# Mutating a minibinder against RecX, round by round

The target is regulatory protein RecX, from the bacterial candidate phyla.

Target sequence: MNQEQLIWQKALDYLGIRFHSKYELRQKLTRHFPDEEEKILKAIAEMERVELLNDRRFTEQLVNSLIQKPIGRFKLMMEIKKRGLEPELAENMLLNFGWSEEESAKKAIAEKERSLREPDERKRKRKLMNFLQSRGFESAMIYKVLNF

Starting binder sequence: SEKFIEIARVLEIMIEVAEAYARGEDAEEVEEKLSKISETNEEMKALAELYESFKRRIQRAKSRKRKRRIAENFLAQLASMLKDVEKKIEEERQ

A model of the two together, with the target as the first chain:
Amino acid sequence: MNQEQLIWQKALDYLGIRFHSKYELRQKLTRHFPDEEEKILKAIAEMERVELLNDRRFTEQLVNSLIQKPIGRFKLMMEIKKRGLEPELAENMLLNFGWSEEESAKKAIAEKERSLREPDERKRKRKLMNFLQSRGFESAMIYKVLNF
Amino acid sequence: SEKFIEIARVLEIMIEVAEAYARGEDAEEVEEKLSKISETNEEMKALAELYESFKRRIQRAKSRKRKRRIAENFLAQLASMLKDVEKKIEEERQ
Repeated sequence: MNQEQLIWQKALDYLGIRFHSKYELRQKLTRHFPDEEEKILKAIAEMERVELLNDRRFTEQLVNSLIQKPIGRFKLMMEIKKRGLEPELAENMLLNFGWSEEESAKKAIAEKERSLREPDERKRKRKLMNFLQSRGFESAMIYKVLNF
Repeated sequence: SEKFIEIARVLEIMIEVAEAYARGEDAEEVEEKLSKISETNEEMKALAELYESFKRRIQRAKSRKRKRRIAENFLAQLASMLKDVEKKIEEERQ
């Protein structure tokens, strides 16, 4: 097989493992074929043209997965950005899905409280605040749901 | 519209195959239905190549857990593609 065919097959192998963005696929292919930038970009463009690769589709799948987790907006957007996906598209999808950071925070609190053994109310609130911060909730939301 | 209908049918068969592998079941009969995928259009050729890549990965996997993970991830991608194709079919009917 020539280099274009090797690049195409490697890209198919990556896509067969999981969703990839154009950005992620370019990074992995460049690492594997370090001097073939033009052929890599051509392969990615062709995969997009035949619908094997679609960042909008990946964004939707990732957002659907992330909203099932009791995480905050900061963590959700960080995961989107790490994949090289567009934050604005993800924000629009969150609105269309009716996602609520407040409801996510309430779920996170309920989960943490199952294991929390702290009788002191001030220490209890501090532990919950630290937990919500680690889950990527915005400060204003944390103050709201913990009644500051 | 005939193109998208055929793509949807092929995706549905591939989904059935992926589901069988994810459950540890025999997919041999369903896989035989896919022998005629590649030749109708460029999108169908691309799907056939993706499926062959999936088969190679399943065959190389050394454990049932790895095979199940490969199948579940493939299933998620196929389902998302089918949703897109179904939207295109619906839009053409309007």

Nothing here comes from an experiment: every structure and every outcome is a prediction.

## Round 1: A46V and N73G

The starting binder is our first template. Its Ala46, on helix 3, rests against the target's Val50 and Leu52, and its Asn73, on helix 4, hydrogen-bonds to the backbone of target Ile17.

With both mutated, the design is far less likely to bind, by the model, and no reliable complex emerges. Valine may crowd a tight spot, or glycine may loosen the helix. The template stays.

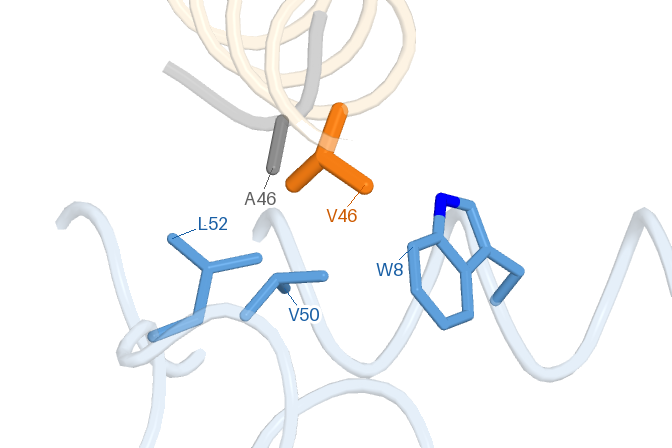
A46V beside target Trp8, Val50 and Leu52, with the old side chain in gray, the new one in orange and target residues in blue. In every panel, a dashed line is a polar contact in that particular model; the description keeps to bonds found in a majority of the models.

## Round 2: L50V and R56L

On helix 3, binder Leu50 touches target Leu12 and Leu52, while binder Arg56 hydrogen-bonds to target Gln9.

Predicted binding is much weaker, and the pair is dropped. The valine reaches only target Leu52, the new leucine finds no lasting partner, and binder Ser53 loses its hydrogen bond to target Asp13. Either thinner packing or lost polar contacts could be responsible.

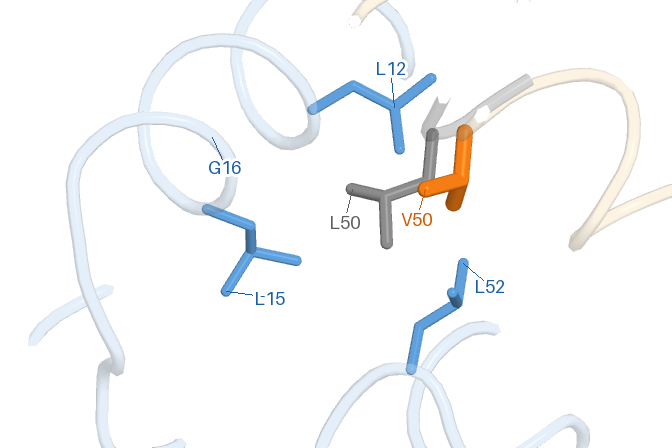
L50V with target Leu12, Leu15, Gly16 and Leu52.

## Round 3: K65A

Binder Lys65 sits on helix 4 and makes no consistent contact with RecX.

Predicted binding is essentially unchanged. Alanine makes no contact either, which probably explains the indifference. The template keeps its lysine.

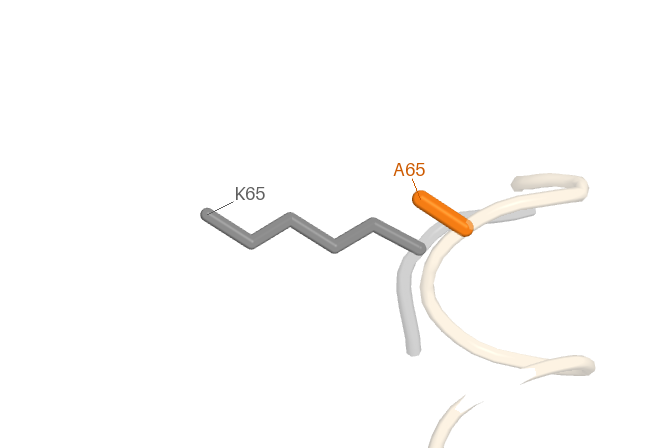
K65A, with no target residue near enough to show.

## Round 4: R60F

This mutation puts an aromatic ring in place of binder Arg60, a helix 3 residue with no regular partner on the target.

The swap is expected neither to help nor to hurt, and it is not kept. Phenylalanine also fails to engage RecX, so its hydrophobic surface seems to go unused.

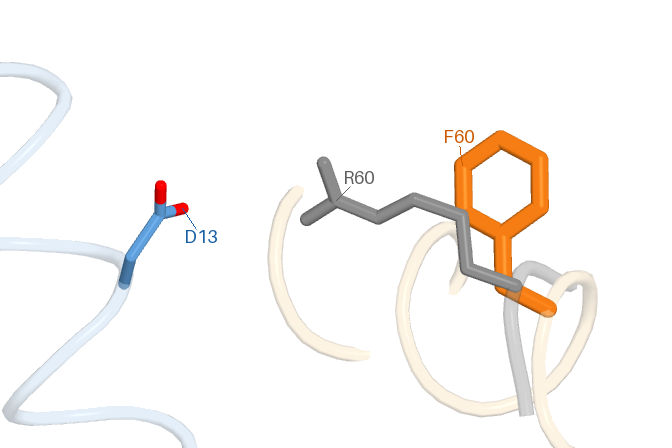
R60F near target Asp13.

## Round 5: R56K and M81V

Binder Arg56 donates a hydrogen bond to target Gln9. Binder Met81, on helix 4, lies against target Leu52 and Arg57.

The pair is expected to hurt badly and is discarded. The model cannot place the binder with confidence, so there are no new contacts to read. Both replacements are shorter, and branched valine suits helices less well, so reach or helix stability may suffer.

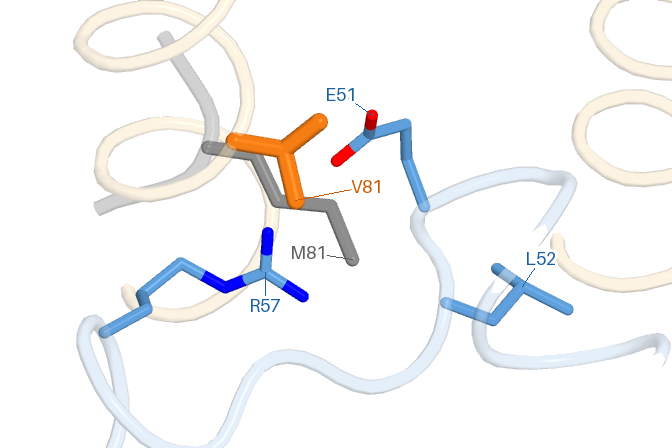
M81V with target Glu51, Leu52 and Arg57.

## Round 6: E43R

Binder Glu43, on helix 3, leans on target Val50. Arginine reverses its charge.

Predicted binding is stronger, and E43R enters the template. Arg43 touches both Val50 and Glu51 of the target. A long, positive side chain plausibly suits that acidic neighbor, despite coming near target Arg57. Helix 4 adjusts too: binder Ala76 meets target Phe19, and binder Asn73 trades its backbone hydrogen bond at target Ile17 for one at Leu15 while gaining contact with target Arg18.

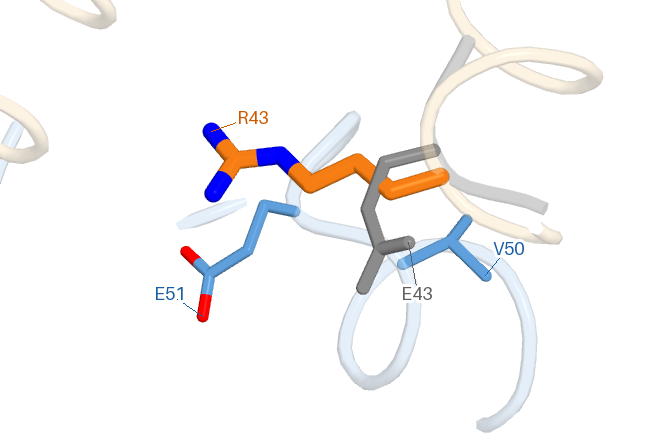
E43R alongside target Val50 and Glu51.

## Round 7: N73M

In the new template, binder Asn73 hydrogen-bonds to the backbone of target Leu15 and Gly16 and touches target Ile17 and Arg18.

By the model, the mutant is about as likely to bind. Methionine gives up the hydrogen bonds but lies along target Ile17, Arg18 and Phe19, so extra packing may offset the loss. Asparagine stays.

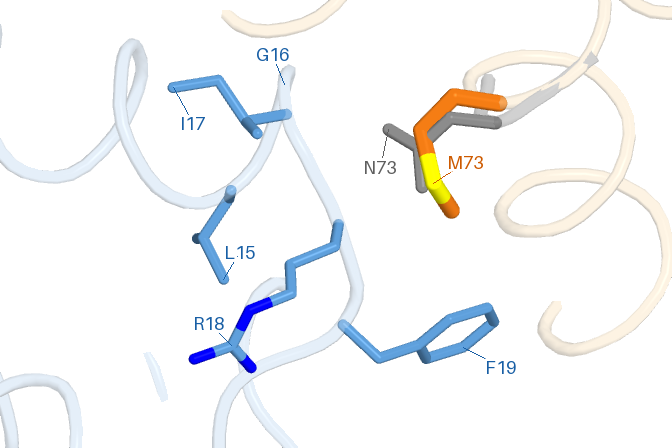
N73M and the target stretch from Leu15 to Phe19.

## Round 8: R43A

Binder Arg43, which contacts target Val50 and Glu51, is cut back to a methyl group.

This is expected to hurt greatly, and no trustworthy binding arrangement is found. Both glutamate and arginine reach target Val50, which suggests that length matters here as well as charge. The template retains Arg43.

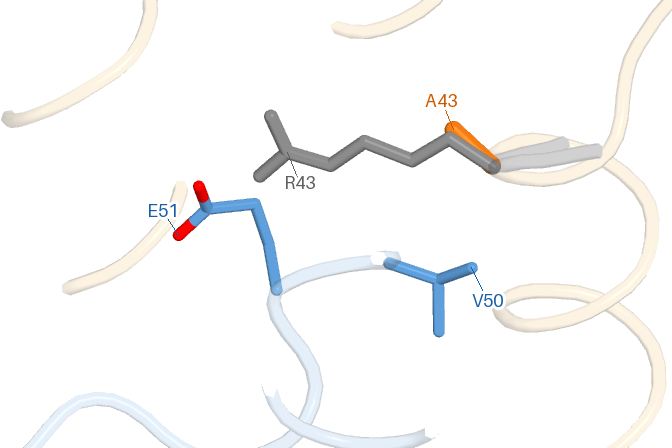
R43A next to target Val50 and Glu51.

## Round 9: N73A and Q77W

Both binder residues sit on helix 4 and hydrogen-bond to the backbone of target Leu15. Asn73 also contacts target Gly16, Ile17 and Arg18, and Gln77 touches target Phe19.

Predicted binding is far weaker, so neither is adopted. Ala73 touches only target Ile17, Trp77 lies against target Phe19 and Leu52, and binder Met81 loses target Leu52 and Arg57. The missing backbone hydrogen bonds may be to blame, or the bulky ring may displace the methionine.

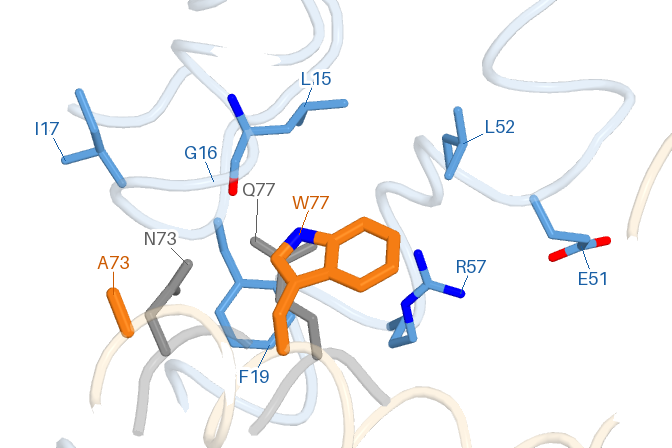
Q77W and N73A among target residues including Leu15, Ile17, Phe19 and Leu52.

## Round 10: S80Y and M81L

These are neighbors on the binder's helix 4. Ser80 touches target Phe19, and Met81 touches target Leu52 and Arg57.

The design is less likely to bind, by the model, and is set aside. Tyr80 spreads over target Phe19, Arg57, Glu60 and Gln61 and hydrogen-bonds to target Asn64. However, Leu81 exchanges target Leu52 for Phe19, and binder Asn73 loses its backbone hydrogen bonds. The new contacts apparently do not repay what is disturbed.

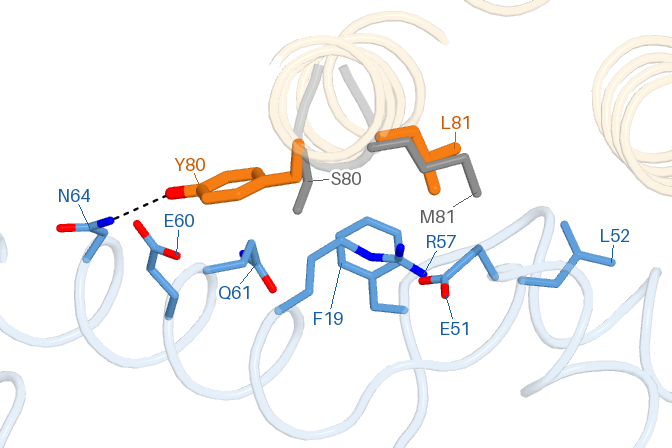
S80Y and M81L with target residues including Phe19, Leu52, Arg57 and Asn64.

## Round 11: E49D and M81L

Binder Glu49, on helix 3, hydrogen-bonds to target Trp8. It is shortened to aspartate, while binder Met81, beside target Leu52 and Arg57, becomes leucine.

Predicted binding weakens, leaving the template as it is. Asp49 keeps the hydrogen bond and adds target Leu12, but Leu81 only grazes target Glu51 and Arg57, and binder Asn73 again loses its backbone hydrogen bonds. That casts suspicion on M81L, though neither round isolates it.

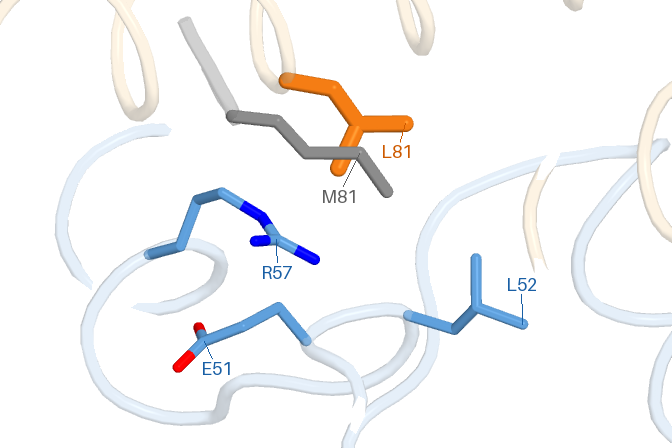
M81L with target Glu51, Leu52 and Arg57.

## Round 12: A76R and K83E

On helix 4, binder Ala76 sits against target Phe19, and binder Lys83 forms a salt bridge with target Glu60.

These mutations are expected to hurt and are not carried forward. Arg76 merely brushes target Phe19 and Gln61, while Glu83 puts a negative charge beside target Glu60. Repulsion is a plausible cause, as is poorer packing on the phenylalanine.

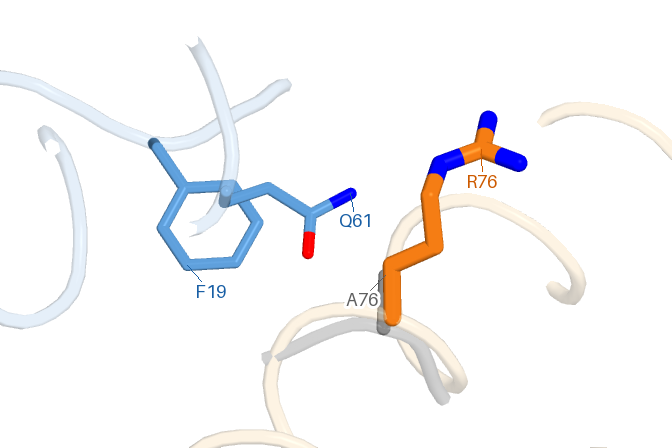
A76R near target Phe19 and Gln61.

## Round 13: I58V and I70L

Neither binder Ile58, on helix 3, nor binder Ile70, on helix 4, has a persistent contact with RecX.

By the model, this design is more likely to bind, and both mutations join E43R in the template. Val58 stays out of contact, but Leu70 now reaches target Ile17. Binder Glu49 and Leu50 pick up target Leu12 and Leu15, respectively, and binder Ser53 hydrogen-bonds to the backbone of target Leu12. Some contacts go, including the bond from binder Arg56 to target Gln9. The gain could come from the new hydrophobic contact or from subtle repacking of the helices.

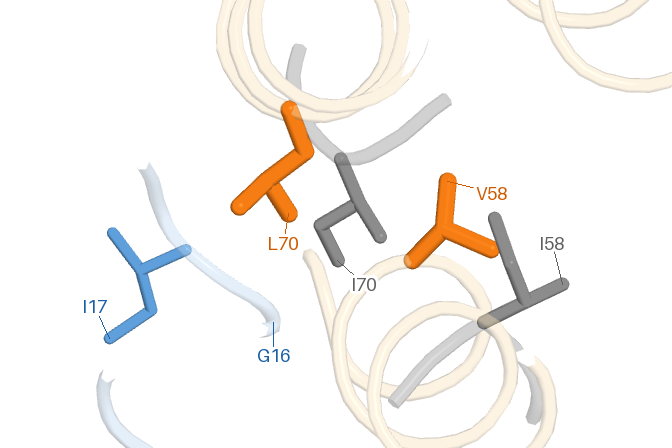
I70L and I58V, with target Gly16 and Ile17.

## Round 14: L50A and K83A

Binder Leu50 now nestles against target Leu15 and Leu52, and binder Lys83 still pairs with target Glu60.

Predicted binding stays about level, and the template is unchanged. Ala50 makes only faint contact with target Leu12 and Leu52, and Ala83 makes none. A new salt bridge from binder Arg57 to target Asp13 replaces one from binder Arg56, but the contacts do not really explain why the losses cost so little.

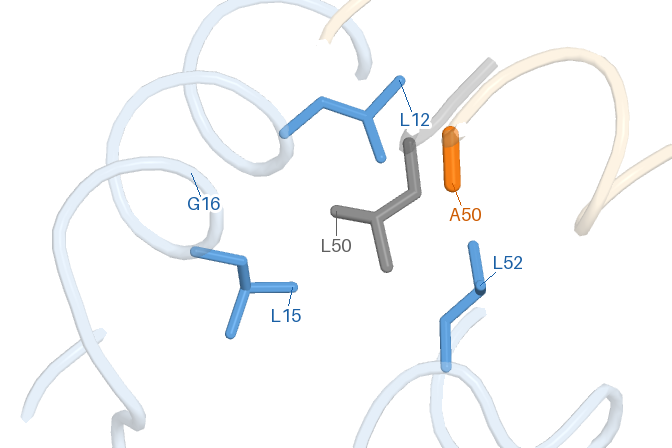
L50A facing target Leu12, Leu15, Gly16 and Leu52.

## Round 15: R57K and Q77R

The binder's Arg57, on helix 3, touches target Ile17. Its Gln77 hydrogen-bonds to the backbone of target Leu15 and lies against target Arg18 and Phe19.

The mutant is much less likely to bind, by the model, and is dropped. Lys57 shifts to target Asp13. Arg77 bonds to the backbone of target Leu15, Arg18 and Leu52, but approaches the target's own Arg57, while helix 3 loses contacts with target Leu12 and Leu15. Repulsion or crowding may outweigh the added hydrogen bonds, and the lysine could contribute too.

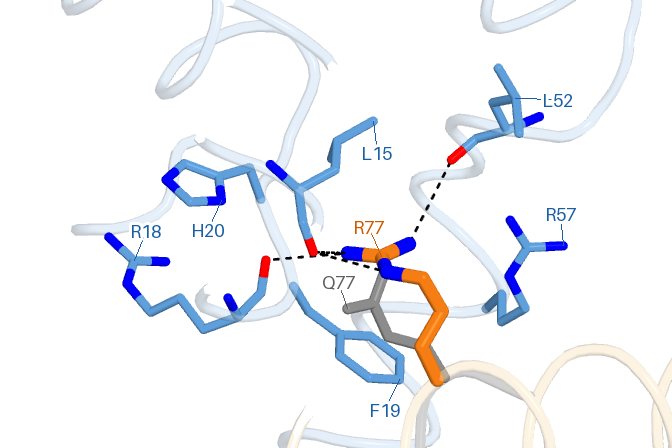
Q77R amid target residues including Leu15, Arg18, Phe19, Leu52 and Arg57.

## Round 16: A46L

Binder Ala46, in contact with target Val50 and Leu52, receives a larger hydrophobic side chain.

Predicted binding is much weaker, so alanine remains. Leu46 touches only target Val50, and binder Arg43, Leu50 and Ser53 each lose a contact. Leucine probably props helix 3 away from the surface, a reading that also fits valine in round 1.

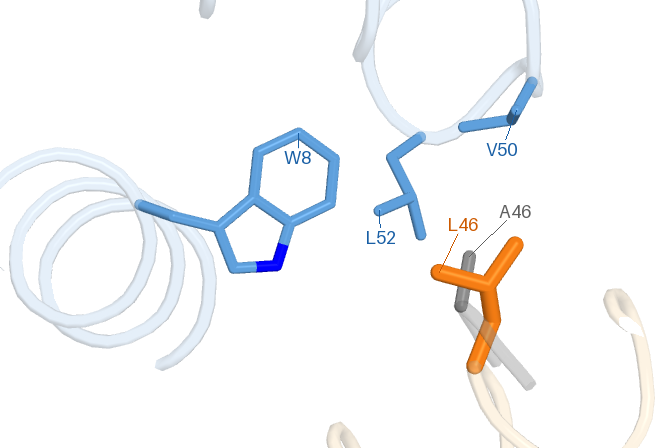
A46L beside target Trp8, Val50 and Leu52.

## Round 17: M81K

In this template, binder Met81 only skims target Glu51, Leu52 and Arg57.

Lysine is expected to hurt and is not kept. It hydrogen-bonds to the backbone of target Glu51 but brings a positive charge against target Arg57. Since the designs with valine or leucine here also lose ground, the site may prefer a side chain that is both neutral and unbranched.

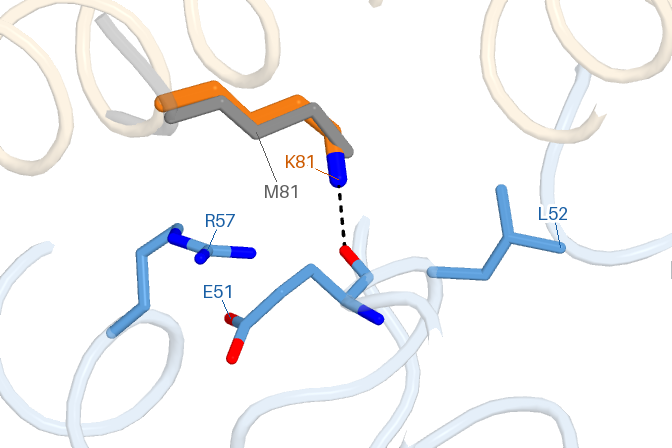
M81K with target Glu51, Leu52 and Arg57.

## Round 18: E49L and L70R

Binder Glu49 hydrogen-bonds to target Trp8 and touches target Leu12, while binder Leu70 rests on target Ile17.

By the model, the result is far less likely to bind, and the template stands. Leu49 still touches target Leu12 but cannot make the hydrogen bond, and Arg70 has no stable partner. Either loss might account for the drop.

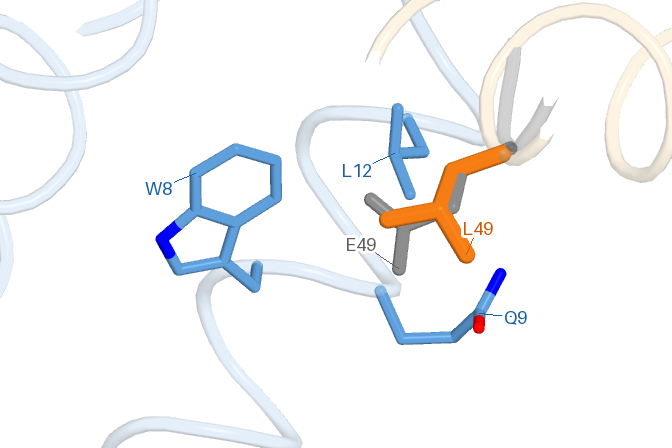
E49L near target Trp8, Gln9 and Leu12.

## The final design: E43R, I58V and I70L

The best design is the template from round 13. Its predicted binding is much stronger than the starting binder's, and its interface is modelled with confidence.

Final binder sequence: SEKFIEIARVLEIMIEVAEAYARGEDAEEVEEKLSKISETNERMKALAELYESFKRRVQRAKSRKRKRRLAENFLAQLASMLKDVEKKIEEERQ

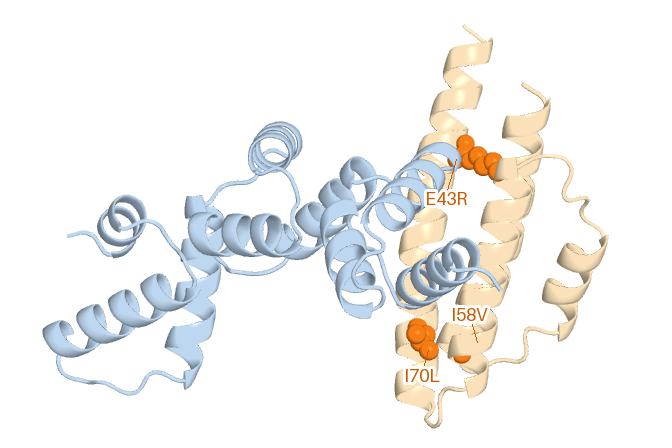
The final complex, with the target in pale blue, the binder in pale orange and the side chains that differ from the start as orange spheres.

## What RecX wants from a binder

The predictions favor a binder that lays helix 3 across the target's Leu12, Leu15, Val50 and Leu52. Binder position 43 does best with a long side chain, with arginine beside target Glu51 the best of those tried, and position 46 with a small alanine. Binder Glu49 and Ser53 supply hydrogen bonds to target Trp8 and the Leu12 backbone. Binder Arg56 and Arg57 also seem worth keeping, although they are only ever changed alongside other residues.

On helix 4, the favored design meets the target's Ile17, Arg18 and Phe19 with leucine at binder position 70, asparagine or methionine at 73, and a neutral, backbone-bonding glutamine at 77. It keeps small residues at 76 and 80 and methionine at 81, despite that residue's light contact. Binder Lys83 and Asp84 complement target Glu60 and Arg57, though binder Lys83 and Leu50 can become alanine together at little predicted cost.

The predictions argue against bulk at binder position 46, truncation at 43 and lysine at 81. Less certainly, because the evidence comes from paired mutations, they also discourage large residues at 77, arginine at 70 and a negative charge at 83. Extra contacts at one position are not expected to be enough if the surrounding fit is lost.